Side-chain changes in a minibinder against a transcriptional repressor

The target is a transcriptional repressor, or possibly one domain of it, with the sequence: MKKEEYIQSLKKSKYKITPQRIGVIDYLNRQPGHFTAEDVYRNVKKVETTITQATVYNVLRVLKNSGAITSFEADGQTWFETNLEFHGNLVCRKCGKIEDVQLDPESIKTSELLGDRKVESATLIMSGLCSDCARKESLDHQ

The starting minibinder has the sequence: SIIEIDVRASLRVYNPAHPHLPPSDVVIYRRLRAPTPELMKEKIRAVIREFQRRVAERLDEAIAQ

Predicted complex (target, then binder):
């Protein structure tokens, strides 16, 4: 269960476990795929109306720094995700949608090349058209 | 029509036995074009294999220091 892991990461960084911070953790525990700090803020504010954008960002930063979530830069924004397994991210250059790209299991075994080293961060960012935009562009060219 | 994908792969690694050494970064950027999703997947796999080779080379260089 990732919720307990998220709570422990905050406690290790000396944060009190407040209702607002639990709200952020609950959002992450729903496995929201790819999200921004603004996505989290908008969703959590519905139930924790006193939450601030600063609180959201600080929770995400702590969890990223502890390795409980990852982040990458795309379209001038910081994106976060809870999927820690190595995978590709396709950023649609038309609509901005991010899709996971499944990789061959053999293609994700970079850890076998590392020996005793540890991966601090790993990203595979692709920019192209998502399936919806690719379909629309095909129809428009008829 | 041609599928076009820009691929950026990056990996940052460190050696926990030598925490004072800076982490090592490996970054690859490739622009890929393929007529089908199946061929695009093959090209992406080739980029990943090249990435793995560069990670191995970078780690060998760090060990030699």
């Amino acid at each position: 269960m990732k919720k307990e892991e998220y709570i422990q990461s905050l406690k290790k960084s000396k944060y009190k476990i407040t209702p607002q911070r639990i709200g952020v953790i609950d959002y992450l525990n729903r496995q929201p795929g790819h999200f921004t700090a603004e996505d989290v803020y908008r969703n959590v504010k519905k139930v924790e109306t006193t939450i601030t954008q600063a609180t959201v960002y600080n929770v995400l930063r702590v969890l990223k720094n502890s390795g409980a979530i990852t982040s990458f830069e795309a379209d001038g924004q910081t994106w976060f995700e809870t999927n820690l397994e190595f995978h590709g991210n396709l950023v649609c250059r038309k609509c901005g949608k991010i899709e996971d790209v499944q990789l061959d299991p053999e293609s994700i075994k970079t850890s076998e090349l590392l020996g005793d080293r540890k991966v601090e961060s790993a990203t595979l960012i692709m920019s192209g058209l998502c399936s919806d935009c690719a379909r629309k562009e095909s129809l428009d060219h008829q | 029509s041609i599928i076009e994908i820009d691929v950026r792969a990056s990996l940052r690694v460190y050696n926990p036995a030598h925490p004072h050494l800076p982490p090592s970064d490996v970054v690859i950027y490739r622009r890929l074009r393929a007529p089908t999703p199946e061929l695009m997947k093959e090209k992406i796999r080739a980029v990943i294999r090249e990435f793995q080779r560069r990670v191995a080379e970078r780690l060998d260089e760090a060990i030699a220091q």

Every structure and outcome described here is a computed view of the interface, and none is a laboratory measurement.

The first round changes arginine 8 to glutamate in the binder's first strand, and with the starting design as the baseline, predicted affinity stays level. Either residue makes a backbone hydrogen bond with the target's Ile125. Strand pairing of this kind uses main-chain atoms, which may be why reversing the charge matters little. The starting sequence remains the working design, the best so far and the one on which each new change is made.

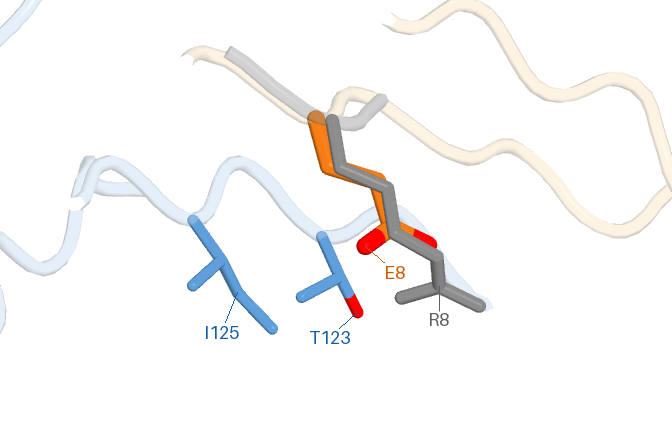
Arginine 8 to glutamate, with the old side chain in gray, the new one in orange and the target's Thr123 and Ile125 in blue. Here and below, any dashes link polar atoms that lie close in one sampled model; the text follows the consensus of the predictions, so the two can differ.

For arginine 12 to methionine, further along the same strand, the result is poorer predicted binding. Arg12 pairs its backbone with the target's Glu120 and Ser121 and rests against Glu120, whereas the methionine variant cannot be placed reliably on the target. A nonpolar side chain may suit this acidic neighbor less well, and the arginine stays.

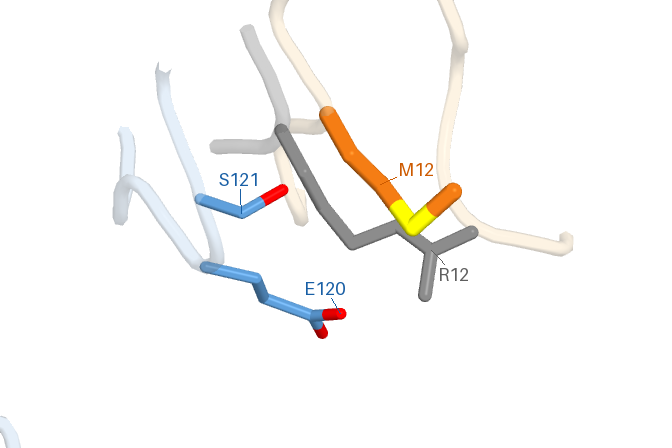
Arginine 12 to methionine, beside the target's Glu120 and Ser121.

Changing aspartate 6 to proline, also in the strand, is a predicted impairment. Asp6 shares a backbone hydrogen bond with the target's Ser127, and with proline no dependable bound arrangement emerges. Proline lacks an amide hydrogen and restricts the backbone, so it plausibly disturbs the pairing. The change is set aside.

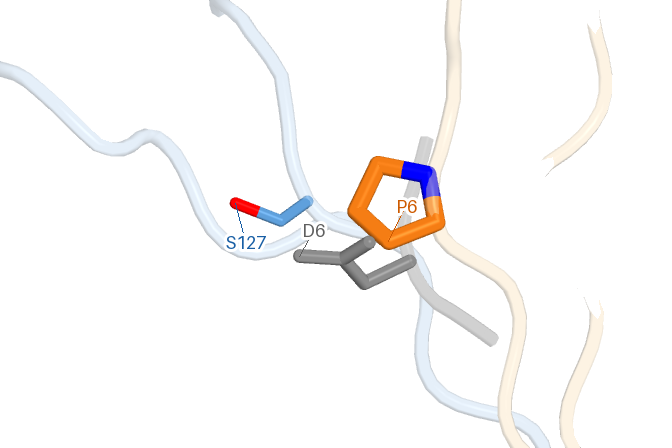
Aspartate 6 to proline, with the target's Ser127.

The modeled complex suggests that changing arginine 45 to tyrosine, in the binder's helix, tightens binding. Arg45 only grazes the target's Asp104. Tyr45 lies against the target's Leu103 and Ser107 and hydrogen bonds to the backbone of Asp104, while the binder's Ile48 gains contact with the target's Ile108. A broad ring with a polar tip seems well matched to a surface offering both a leucine and accessible backbone. Tyr45 enters the working design.

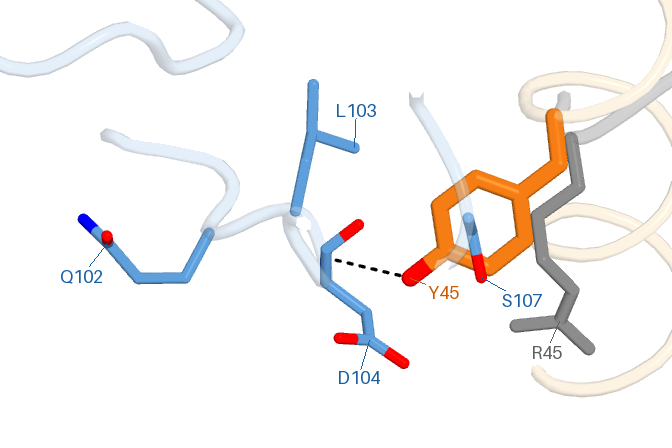
Arginine 45 to tyrosine, with the target's Gln102, Leu103, Asp104 and Ser107.

When it comes to isoleucine 44 to glutamine, the adjacent helix position, predicted binding probably gets worse. Ile44 sits against the target's Leu103 and Met126, but glutamine keeps no consistent contact, as might be expected of a polar amide facing nonpolar side chains. A new salt bridge between the binder's Arg12 and the target's Glu120 does not appear to compensate, and Ile44 is retained.

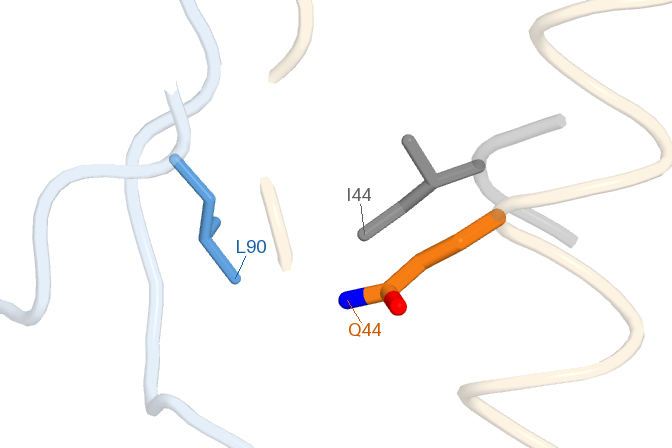
Isoleucine 44 to glutamine, with the old binder laid onto the new pose and the target's Leu90 drawn.

With the working design as the baseline, changing arginine 12 to proline sharply lowers predicted affinity. Where arginine bonds to the backbone of the target's Glu120 and Ser121, the variant has no trustworthy placement. As at position 6, proline probably interferes with strand pairing, and it is not kept.

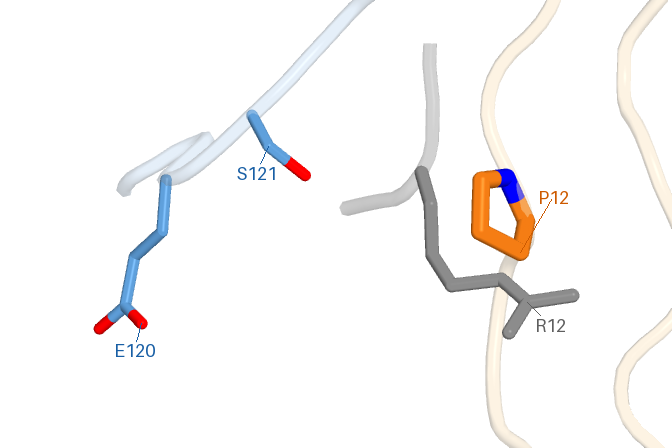
Arginine 12 to proline, near the target's Glu120 and Ser121.

The outcome for arginine 12 to glutamate is much poorer predicted binding. The complex is again too uncertain for new contacts to be read. Since Arg12 lies against the target's Glu120, repulsion between like charges is a reasonable inference, and the working design keeps its arginine.

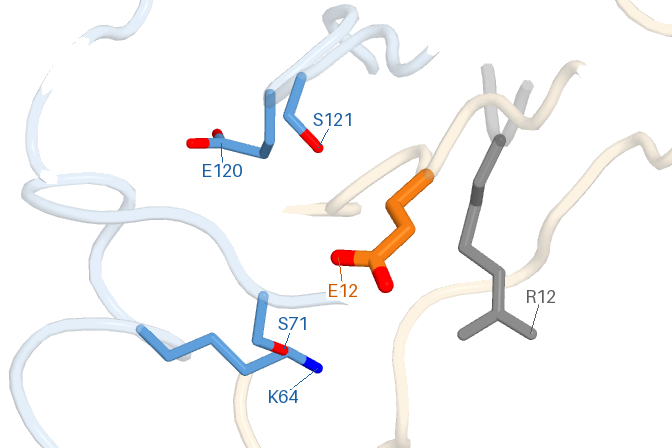
Arginine 12 to glutamate, with the target's Lys64, Ser71, Glu120 and Ser121.

Changing arginine 12 to asparagine is predicted to make little difference. Asparagine preserves the backbone bonds with the target's Glu120 and Ser121 but gives up the packing against Glu120. Elsewhere, the binder's Glu4 gains a salt bridge to the target's Arg93, its Arg8 a hydrogen bond to the target's Glu73 backbone, and its Ile48 contact with the target's Phe86, while its Tyr14 and Pro16 stop packing against the target's Lys118. These shifts may cancel. Arg12 stays, although a positive charge is evidently not essential here.

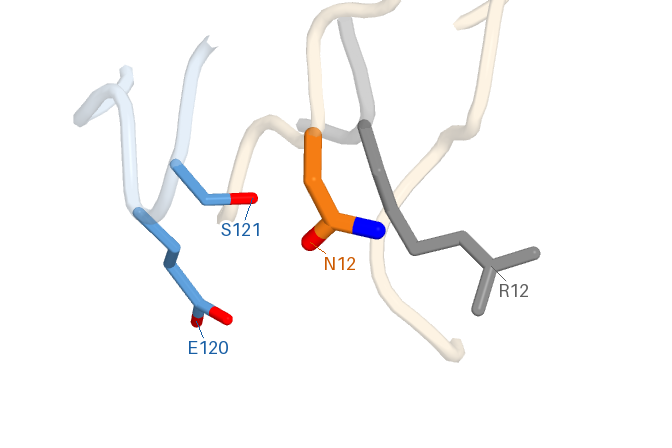
Arginine 12 to asparagine, alongside the target's Glu120 and Ser121.

Modeling suggests that changing arginine 12 to alanine loosens binding. Alanine removes most of the side chain that meets the target's Glu120, and no well-defined complex results, so the change is dropped. Taken together, the variants suggest that position 12 prefers a polar side chain without negative charge, on a backbone free to pair.

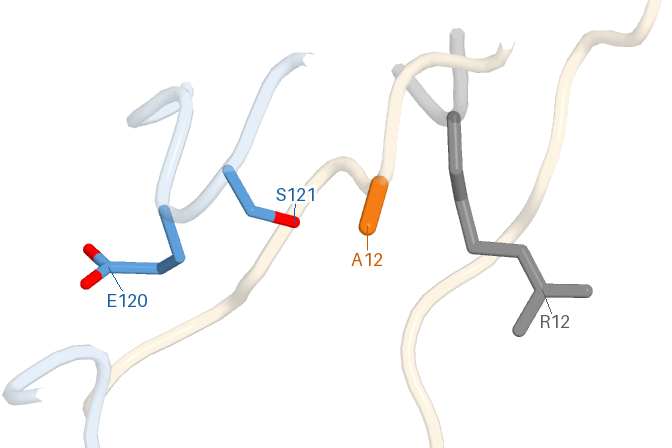
Arginine 12 to alanine, with the target's Glu120 and Ser121.

As for aspartate 6 to glutamate, predicted binding gets worse. The backbone hydrogen bond with the target's Ser127 persists, and the charge is the same. The contacts do not explain the cost of the longer side chain, and Asp6 remains.

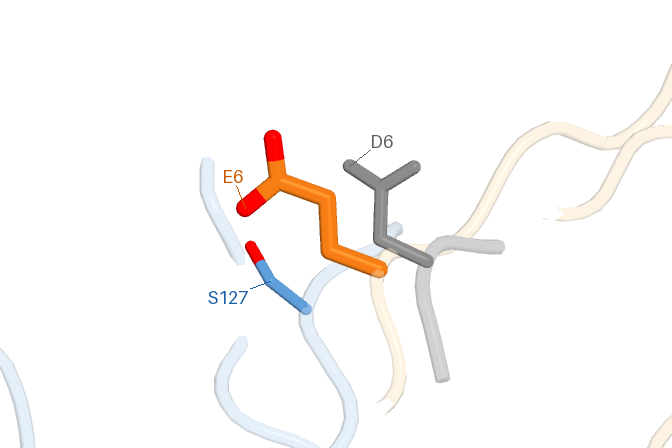
Aspartate 6 to glutamate, beside the target's Ser127.

Relative to the working design, changing lysine 41 to serine in the helix lowers predicted affinity. Lys41 only brushes the target's Val101 and Gln102, and serine makes no lasting contact. The target's Leu113 also loses the binder's Gln52 as a partner and gains its Leu59. Lysine's reach may help seat the helix, though such faint contacts are thin evidence. Lys41 is kept.

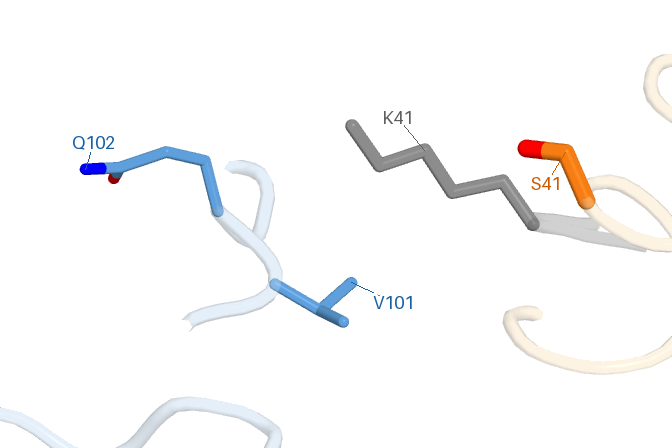
Lysine 41 to serine, with the target's Val101 and Gln102.

For proline 16 to lysine, in the loop after the binder's first strand, predicted binding is essentially unaffected. Both residues lie against the target's Lys118. Lysine adds a backbone hydrogen bond with the target's Asp116, and the binder's Ala17, Tyr45 and Ile48 gain contact with the target's Asp116, Asp104 and Phe86, respectively. However, it brings a positive charge close to Lys118, against which the binder's Tyr14 no longer packs. Gains and costs seem to balance, and Pro16 stays.

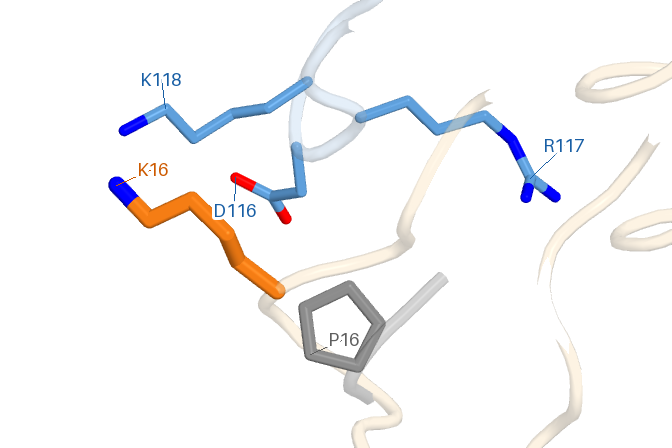
Proline 16 to lysine, with the target's Asp116, Arg117 and Lys118.

Changing valine 13 to alanine in the strand is a large predicted improvement. Valine presses against the target's Leu114 and Arg117, whereas alanine only skims its Lys118, Val119 and Glu120. The gains appear elsewhere along the binder's strand: Val7 meets the target's Leu124, Leu11 meets the target's Ile108, and Arg12 forms a salt bridge with the target's Glu120. Removing a branched side chain may let the whole strand settle more closely, so a residue that touches the target is not necessarily helping. Ala13 joins Tyr45 in the working design.

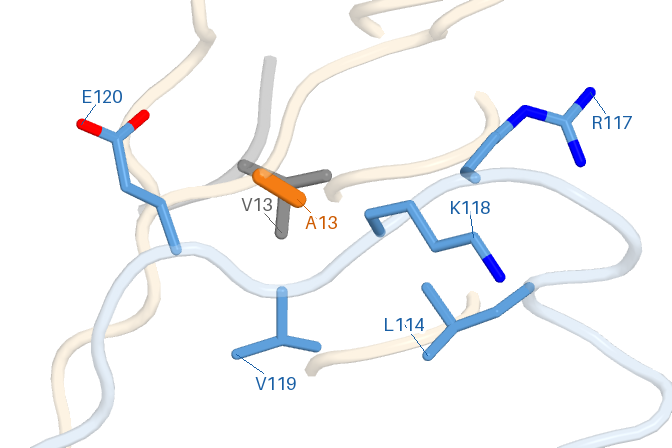
Valine 13 to alanine, with the target's Leu114, Arg117, Lys118, Val119 and Glu120.

The modeled complex suggests that changing asparagine 15 to aspartate in the loop leaves binding about the same. Aspartate retains asparagine's contact with the target's Arg117 and adds a salt bridge to it, and the binder's Ser10 gains a hydrogen bond to the target's Thr123. Meanwhile, the binder's Arg49 and Ala56 lose their respective contacts with the target's Leu113 and Arg117. These losses may offset the new charge pair, and the change is not carried forward.

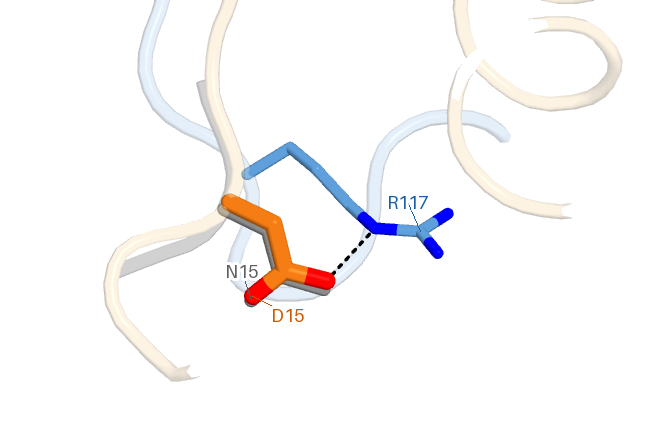
Asparagine 15 to aspartate, beside the target's Arg117.

With isoleucine 48 to leucine in the helix, predicted binding stays about where it was. Isoleucine contacts the target's Phe86 and Ile108, and leucine keeps only Phe86. The binder's Val7 loses the target's Leu124, while its Ser10 gains a hydrogen bond to the target's Thr123. This nonpolar patch appears to accept either isomer, and Ile48 remains.

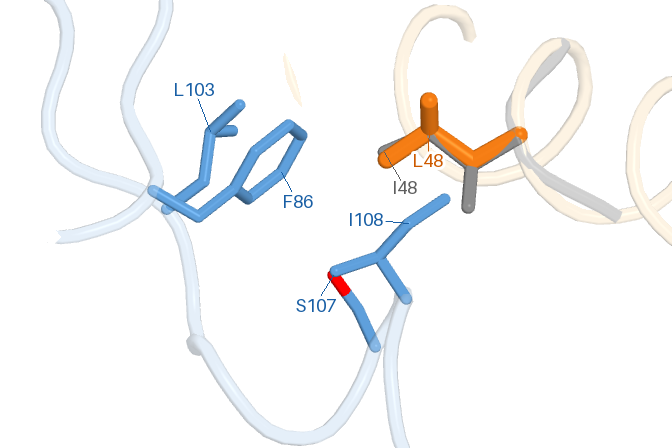
Isoleucine 48 to leucine, with the target's Phe86, Leu103, Ser107 and Ile108.

Against the working design, changing tyrosine 45 back to arginine lowers predicted affinity. Arginine replaces neither the ring's packing against the target's Leu103, Asp104 and Ser107 nor its hydrogen bond to the Asp104 backbone. The binder's Lys41 also loses a hydrogen bond to the backbone of the target's Gln102. Tyrosine thus still appears valuable with Ala13 present, and it is retained.

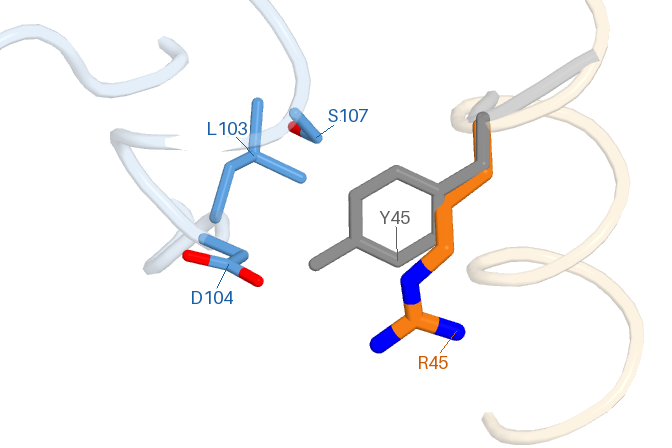
Tyrosine 45 to arginine, with the target's Leu103, Asp104 and Ser107.

For phenylalanine 51 to isoleucine, also in the helix, the result is improved predicted binding. Phe51 makes only glancing contact with the target's Ile108 and Thr123, and isoleucine has no stable contact of its own, although the binder's Arg53 now reaches the target's Leu113. A smaller side chain might let the helix sit better, but the contacts do not establish the cause. Ile51 is adopted.

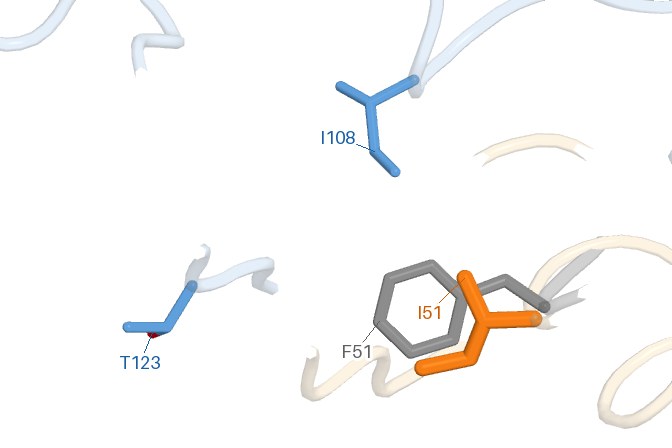
Phenylalanine 51 to isoleucine, with the target's Ile108 and Thr123.

The best design of the series carries Ala13, Tyr45 and Ile51. It has a confidently modeled interface and is predicted to bind far better than the starting design. Its sequence is: SIIEIDVRASLRAYNPAHPHLPPSDVVIYRRLRAPTPELMKEKIYAVIREIQRRVAERLDEAIAQ

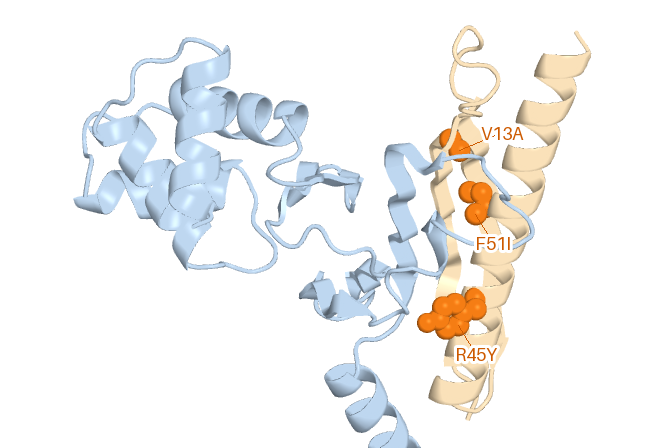
The whole final complex, with the target in pale blue, the binder in pale orange and the side chains that differ from the start as orange spheres.

The predictions favor a binder that pairs a strand with the target's own, through backbone bonds from binder positions 6, 8, 10, 12 and 14 to the target's stretch from Ser127 back to Lys118. Between these, the binder's nonpolar Ile5, Val7 and Leu11 cover target residues including Met126, Leu124, Val119 and Ile108. Position 6 does better with aspartate than glutamate, position 8 accepts arginine or glutamate, and position 13 strongly prefers alanine to valine. Position 12, beside the target's Glu120, favors arginine or asparagine over methionine, alanine and especially glutamate. Proline is disfavored at both paired positions where it is tried.

On the binder's helix, the predictions favor tyrosine over arginine at 45, against the target's Leu103, Asp104 and Ser107, and lysine over serine at 41. Position 44 probably needs a nonpolar side chain for the target's Leu103 and Met126, position 48 takes isoleucine or leucine against the target's Phe86, and position 51 does better with isoleucine than phenylalanine. The binder's Gln52 and Asp60, which are not varied, add hydrogen bonds around the target's Ser107 to Ser111 and a salt bridge to its Arg117, respectively. Added charges at loop positions 15 and 16 bring no predicted benefit. The favored design instead combines intact strand pairing, a well-placed aromatic ring at 45 and less bulk at 13 and 51.